# A nanobody on the helical surface of a homoserine dehydrogenase

The nanobody covered a mostly helical surface of a homoserine dehydrogenase from a hydrothermal vent metagenome, where exposed leucines and an isoleucine lay among serines and charged side chains. Every structure and binding outcome here was computed, and none was measured.

Target sequence: MAMVKTRFKVVVLGLGRVGSTFLLKLSQIENVGIDIVAAVEKDSTALGHSIAESSNIPVYTNPREIVKLGEAIDIIFDLTGSAETRKLLRADLARAGNQHTVLVTEVMAHFIWNLMDEVGGLPDFHHDTGY

Starting nanobody: EVQLVESGGGLVQTGGSLRLSCTASGSLSSFVLMGWYRQVPGTQYELVAGITDGGNIDYEDSVKGRFTISRDNAKNTLYLQMNSLKPEDTGMYYCAGFLRETQRISWGQGTQVTVSS

In silico complex, binder last:
Amino acid sequence: MAMVKTRFKVVVLGLGRVGSTFLLKLSQIENVGIDIVAAVEKDSTALGHSIAESSNIPVYTNPREIVKLGEAIDIIFDLTGSAETRKLLRADLARAGNQHTVLVTEVMAHFIWNLMDEVGGLPDFHHDTGY
Amino acid sequence: EVQLVESGGGLVQTGGSLRLSCTASGSLSSFVLMGWYRQVPGTQYELVAGITDGGNIDYEDSVKGRFTISRDNAKNTLYLQMNSLKPEDTGMYYCAGFLRETQRISWGQGTQVTVSS
């Protein structure tokens, strides 16, 4: 039997409308196996900032700060819509020699988003498929 | 668990207005963030308008200036005023809120908005 990692340490870049929706969708799934260890958002009025504060998720204002967390981060979800941010972060990860952390672009986040809608035990109005 | 019930949808002509209501079974102060999502069949839900417990508001770009989100805490009701409606605004509109205590989202059942040419 292959050993499967039971929890993933994740960083979310961008806490605007897309990022806040992503956090909300994750909250619909019990035991989703994700620990959000940090978020990045420079605008303290962004909708997702309130969710992060309520959930005791540290929020950084500069995406380069999370590179210092090193290979403890499994996945970075880039929901900023900024190609500049993505390019800079990829360069910083490469410079740090980090071969572990996966940077997931907005397209892939939307793909995962679709999977969550089809699989999770979403209450109320979604196609409730259980957990 | 706080339940959300939407109302106010319907059929309206292009250029018309509708006001959606979302009544909660408990205090709106239970929510860190509330908002209105919409879905055109076969597409993903998109956040049309959101409001935080601190009063910060954001809108999807295509509705800015036409839609206004607001709340009445005394009535435990969230509103979406929709003006200058366009056919692309047609869809199922859902009220949603992120609960502080449970760290979970509550969704309404949805209300249909149809904008005819």
């Amino acid at each position: 039997m292959a050993m499967v990692k039971t929890r993933f340490k994740v960083v979310v870049l961008g806490l605007g409308r897309v990022g806040s929706t992503f956090l909300l969708k994750l909250s619909q799934i019990e035991n989703v196996g994700i620990d959000i260890v940090a978020a990045v958002e420079k605008d303290s009025t962004a909708l997702g900032h309130s969710i992060a504060e309520s959930s005791n998720i540290p929020v950084y204002t500069n995406p380069r700060e999370i590179v210092k967390l090193g290979e403890a981060i499994d996945i970075i979800f880039d929901l900023t819509g900024s190609a500049e941010t993505r390019k800079l972060l990829r360069a910083d990860l490469a410079r740090a020699g980090n071969q572990h952390t996966v940077l997931v672009t907005e397209v892939m986040a939307h793909f995962i988003w679709n999977l969550m809608d089809e699989v999770g035990g979403l209450p109320d109005f979604h196609h409730d498929t259980g957990y | 668990e706080v339940q959300l019930v939407e109302s106010g949808g319907g059929l309206v002509q292009t250029g018309g207005s509708l006001r959606l209501s979302c009544t909660a079974s408990g205090s709106l102060s239970s929510f860190v963030l509330m908002g209105w999502y919409r879905q055109v069949p076969g597409t993903q839900y998109e956040l049309v308008a959101g409001i935080t417990d601190g009063g910060n508001i954001d809108y999807e770009d295509s509705v800015k200036g036409r839609f206004t989100i607001s709340r009445d805490n005394a009535k435990n009701t969230l509103y979406l005023q929709m003006n200058s409606l366009k056919p692309e605004d047609t869809g199922m509109y859902y009220c949603a809120g992120f609960l502080r205590e449970t760290q979970r989202i509550s969704w309404g059942q949805g209300t249909q908005v149809t904008v005819s040419s």

Residues are numbered sequentially along each chain, not by an antibody scheme. All changes were to the nanobody, and each variant was built on and compared with the current lead, the best design up to that point.

## CDR2 and CDR3 along the helices

T52S, in CDR2, was predicted to bind better and became the current lead. The threonine had packed against target L47 and S50, whereas serine only grazed them. Next door, binder D53 gained a hydrogen bond to target S50, although framework Q44 lost its packing on target N114. Removing a methyl group may have let the loop settle into a better polar contact.

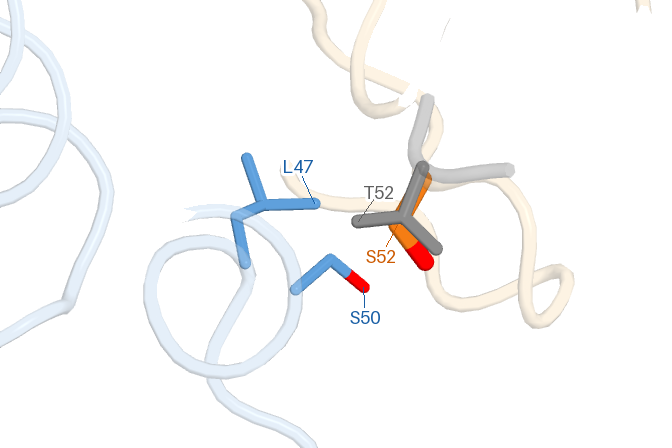
T52S beside target L47 and S50, with the old side chain gray, the new one orange and target residues blue. Each close-up shows one of several predicted models, with close polar atoms joined by dashes; the text counts only contacts that most of the models share.

The calculation favored I105A, in CDR3, and it was carried forward. Alanine still packed on target L24 and Q28, while the backbone hydrogen bond at this position moved from Q28 to S27. Binder W107 gained packing on target L24, V32 reached target I51, and F98 traded target L24 for S27; binder Q103 lost a backbone bond to Q28. The smaller side chain probably allowed its neighbors to repack against the helix.

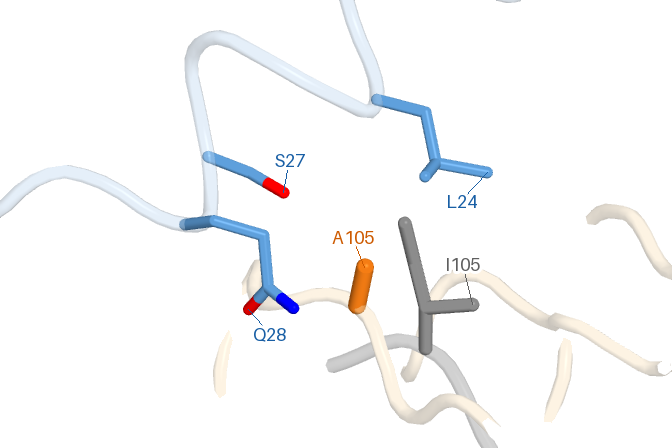
I105A with target L24, S27 and Q28.

G54K in CDR2, together with Q103K in CDR3, was predicted to bind better, and both entered the current lead. The glycine had made no lasting contact, but its replacement formed a salt bridge with target E53. K103 kept the packing on target S55 while giving up the glutamine's hydrogen bonds to target S54 and S55. The new charge pair was a plausible source of the gain, though this variant could not separate the two changes.

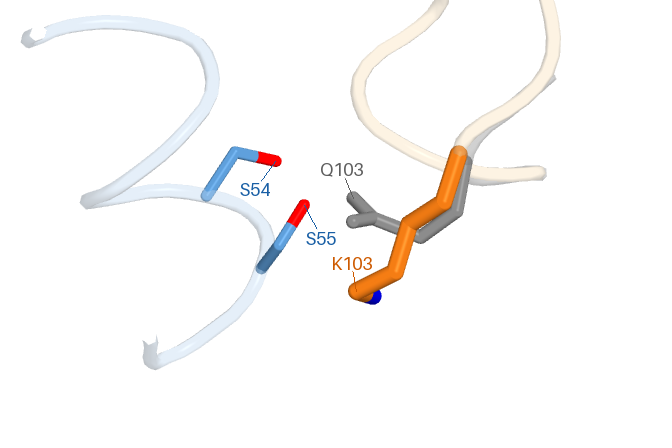
Q103K with target S54 and S55.

## Around target L47

The CDR2 pair G50R and D58E was strongly disfavored by the calculation. Binder G50 had lain just within reach of target L47, and D58 had packed on target R17 and L47. The variant could not be placed reliably, so its contacts were unknown. Crowding by the arginine was one possible explanation.

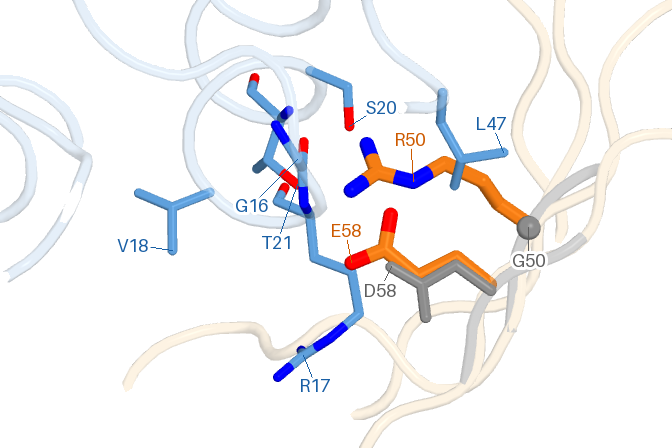
G50R and D58E, laid onto the earlier design's pose, with target R17, S20, T21 and L47 among the residues drawn.

With I51L, also in CDR2, predicted binding was essentially unchanged, and the current lead stayed. Both isomers merely brushed target L47, so their branching had little to act on.

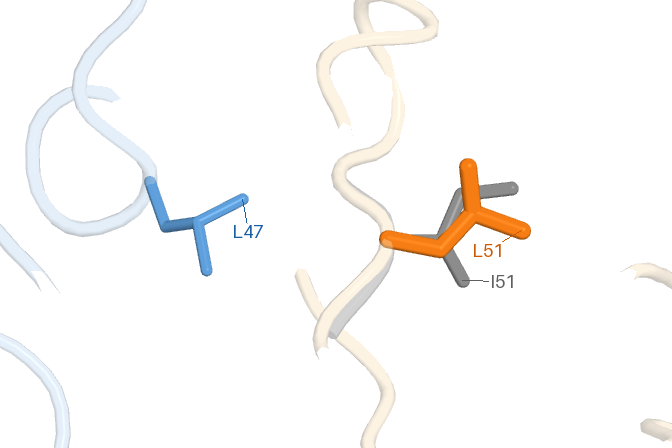
Binder I51L near target L47.

Combining L33Y in CDR1 with G50N gave a variant predicted to bind far worse. Binder L33 had packed on the hydrophobic pair of target L47 and I51, with G50 at the edge of the same patch. Both replacements added bulk and polarity there, but no dependable pose emerged to show which was responsible.

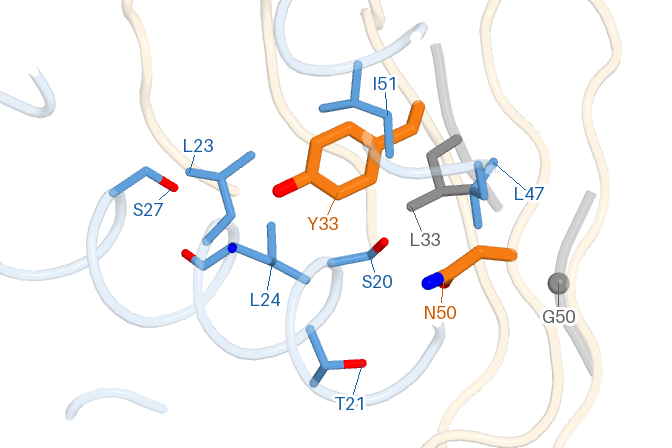
L33Y and G50N amid target residues including S20, T21, L24, L47 and I51.

## The CDR loops and the neighboring framework

I57T in CDR2, paired with the reversion K103Q, was neither favored nor disfavored, and was not kept. Position 57 stayed in marginal contact with target L47. Glutamine recovered its hydrogen bonds to target S54 and S55, while binder W107 lost one to target Q28. Lysine at 103 therefore looked dispensable, pointing indirectly to K54 as the source of the earlier gain.

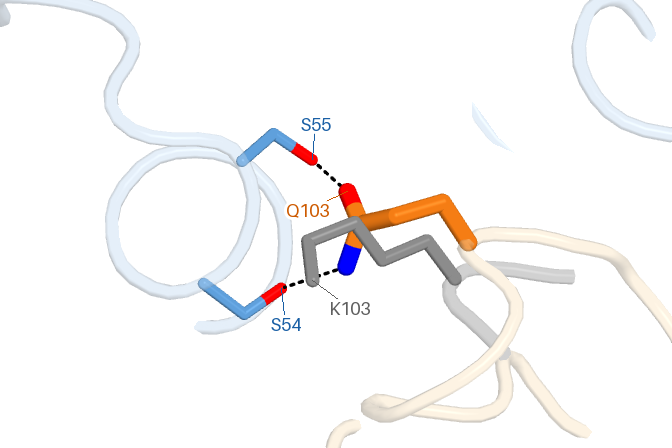
K103Q with target S54 and S55.

G50N alone was predicted to bind far worse. Asparagine packed on target L47, which glycine had hardly reached, and the binder gained a salt bridge from D58 to target R17 and packing of W107 on target L122. However, framework L47 lost its backbone hydrogen bond to target R17, E60 lost its packing on that arginine, and Q44 came off target W113. A side chain at 50 seemed to push the framework out of position, and this change was enough to account for the result with L33Y.

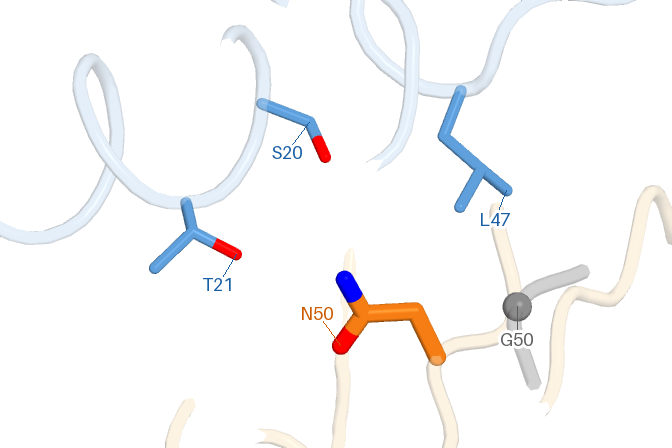
G50N with target S20, T21 and L47.

R100K, in CDR3, made no real difference to predicted binding and was set aside. Either basic side chain only skimmed target S54.

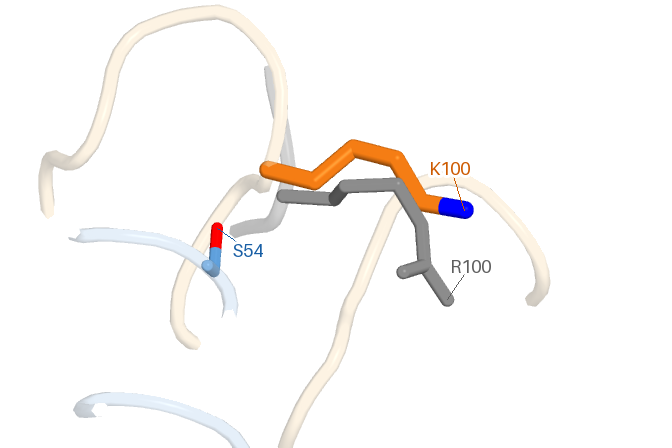
R100K near target S54.

Tried by itself, I57T was predicted to bind about as well as the current lead, which remained in place. Threonine, like isoleucine, scarcely met target L47. This also made it unlikely that I57T had masked an effect of K103Q.

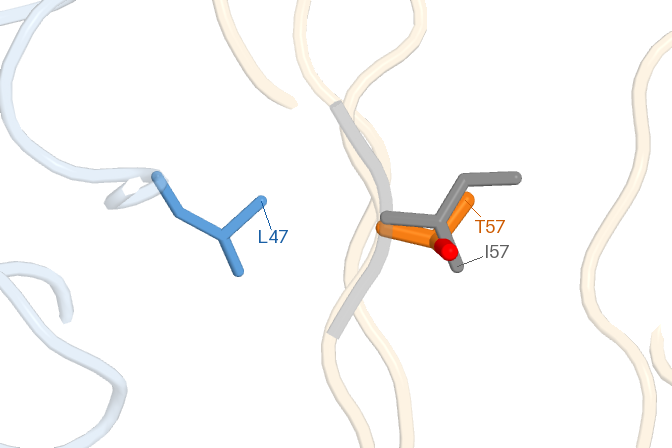
I57T near target L47.

## The hydrophobic patch and its rim

The calculation was indifferent to L33F, which was not carried forward. Phenylalanine kept the leucine's packing on target L47 and I51 and extended to L24, which binder Y37 and F98 now also contacted. Meanwhile, binder R104 lost its salt bridge with target E30. The patch accommodated a ring, but the lost charge pair may have offset the extra packing.

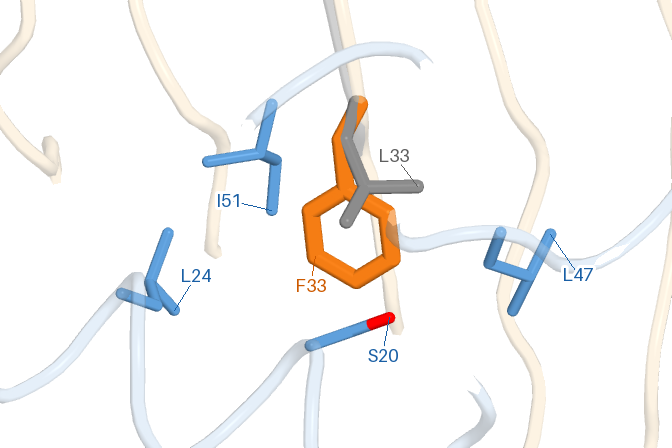
L33F with target S20, L24, L47 and I51.

F98V, in CDR3, was predicted to bind worse. The ring had packed on target S27 and I51; valine kept I51 and exchanged S27 for L24. Binder Y37 also gained contact with target L24, and K103 with target S54. These contacts did not readily explain the decline, though a short, branched side chain may have filled the space less completely.

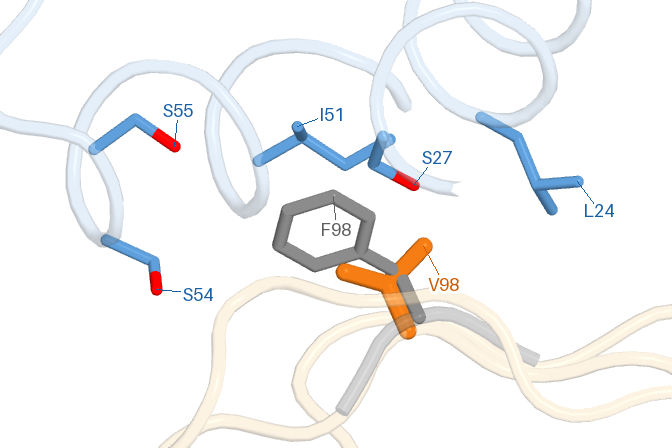
F98V with target L24, S27, I51, S54 and S55.

The calculation heavily disfavored G50S with N56F, both in CDR2. Serine hardly contacted target L47, and phenylalanine packed on target T45 as asparagine had. Despite new contacts elsewhere, including a backbone hydrogen bond between binder R100 and target S54, the same framework contacts with target R17 and W113 vanished as with G50N. That resemblance implicated the serine, without clearing N56F.

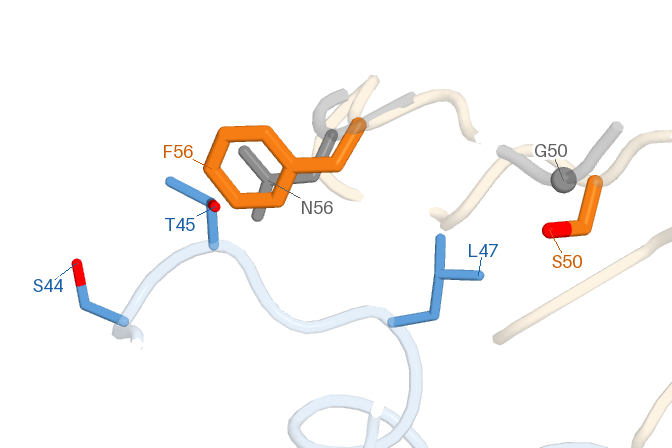
N56F and G50S with target S44, T45 and L47.

For G50K with S52R, predicted binding was again far worse. Two long, positive side chains replaced small CDR2 residues that had lightly touched target L47 and, for S52, target S50. No credible pose was found. Crowding was a reasonable inference, but neither change could be blamed individually.

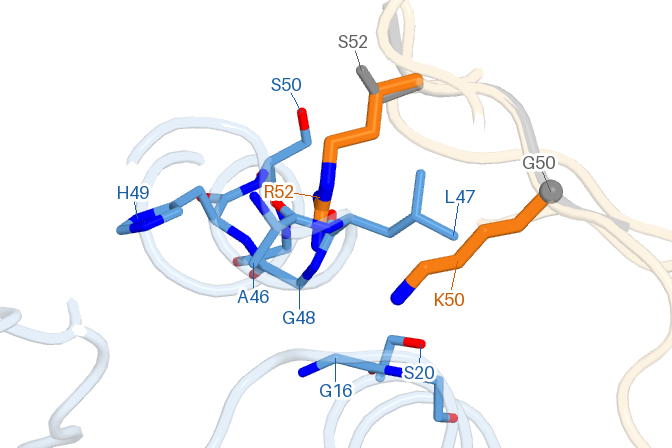
S52R and G50K, laid onto the earlier design's pose, with target R17, L47, S50 and I51 among the residues drawn.

G55D left predicted binding much where it was and was not adopted. Neither residue at this CDR2 position held a contact with the target, so the added charge had no partner there.

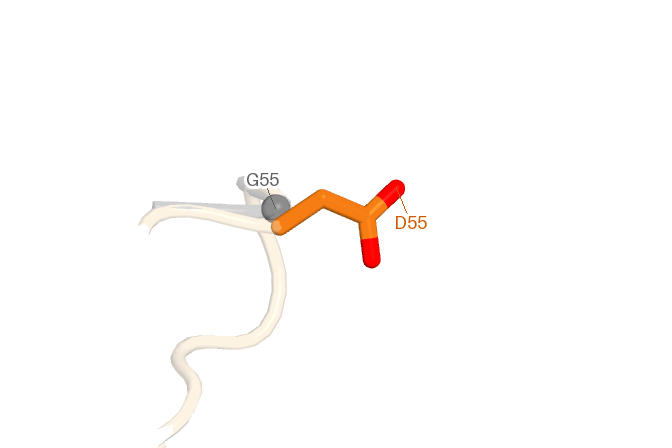
G55D, with no target residue close enough to be drawn.

N56Y with F98L was predicted to bind much worse. Tyrosine preserved the packing on target T45, while leucine retained target I51 but lost S27. Binder V32 came off target S54 and W107 lost its hydrogen bond to target Q28, although Q44 gained packing on target N114 and Y59 a backbone bond to target R17. Losing the ring at 98 fitted the valine result, but the tyrosine could also have contributed.

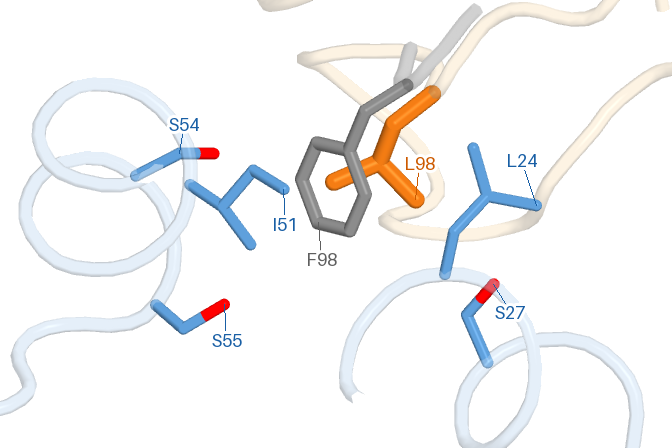
F98L with target L24, S27, I51, S54 and S55.

## The whole interface

The best design carried T52S, G54K, Q103K and I105A. It was predicted to bind far better than the starting nanobody, with a confidently modelled interface.

Final nanobody: EVQLVESGGGLVQTGGSLRLSCTASGSLSSFVLMGWYRQVPGTQYELVAGISDKGNIDYEDSVKGRFTISRDNAKNTLYLQMNSLKPEDTGMYYCAGFLRETKRASWGQGTQVTVSS

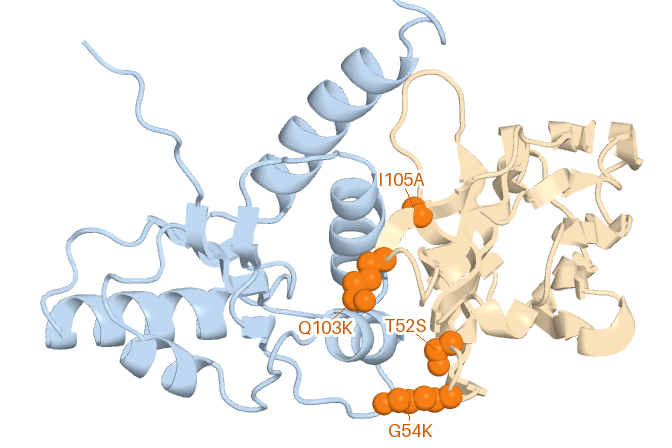
The final complex, with the target pale blue, the binder pale orange and side chains that differ from the start as orange spheres.

The predictions favored a hydrophobic center, with binder V32, L33 and F98 over target I51, L33 also on target L47, and A105 and W107 on target L24. Position 33 accepted leucine or phenylalanine, while 98 did best as phenylalanine. Small residues were preferred close to the helices: glycine at 50, serine at 52 and alanine at 105.

Around that center, the favored design paired binder K54 with target E53, R104 with E30, D53 with S50 and Y37 with T21, and held binder L47, D58 and E60 against target R17. Binder positions 51, 55, 57, 100 and 103 tolerated the alternatives tried. Above all, the predictions argued against adding a side chain at binder position 50, and then against shrinking F98. Aromatics at 56 remained suspect, though they were never tested alone.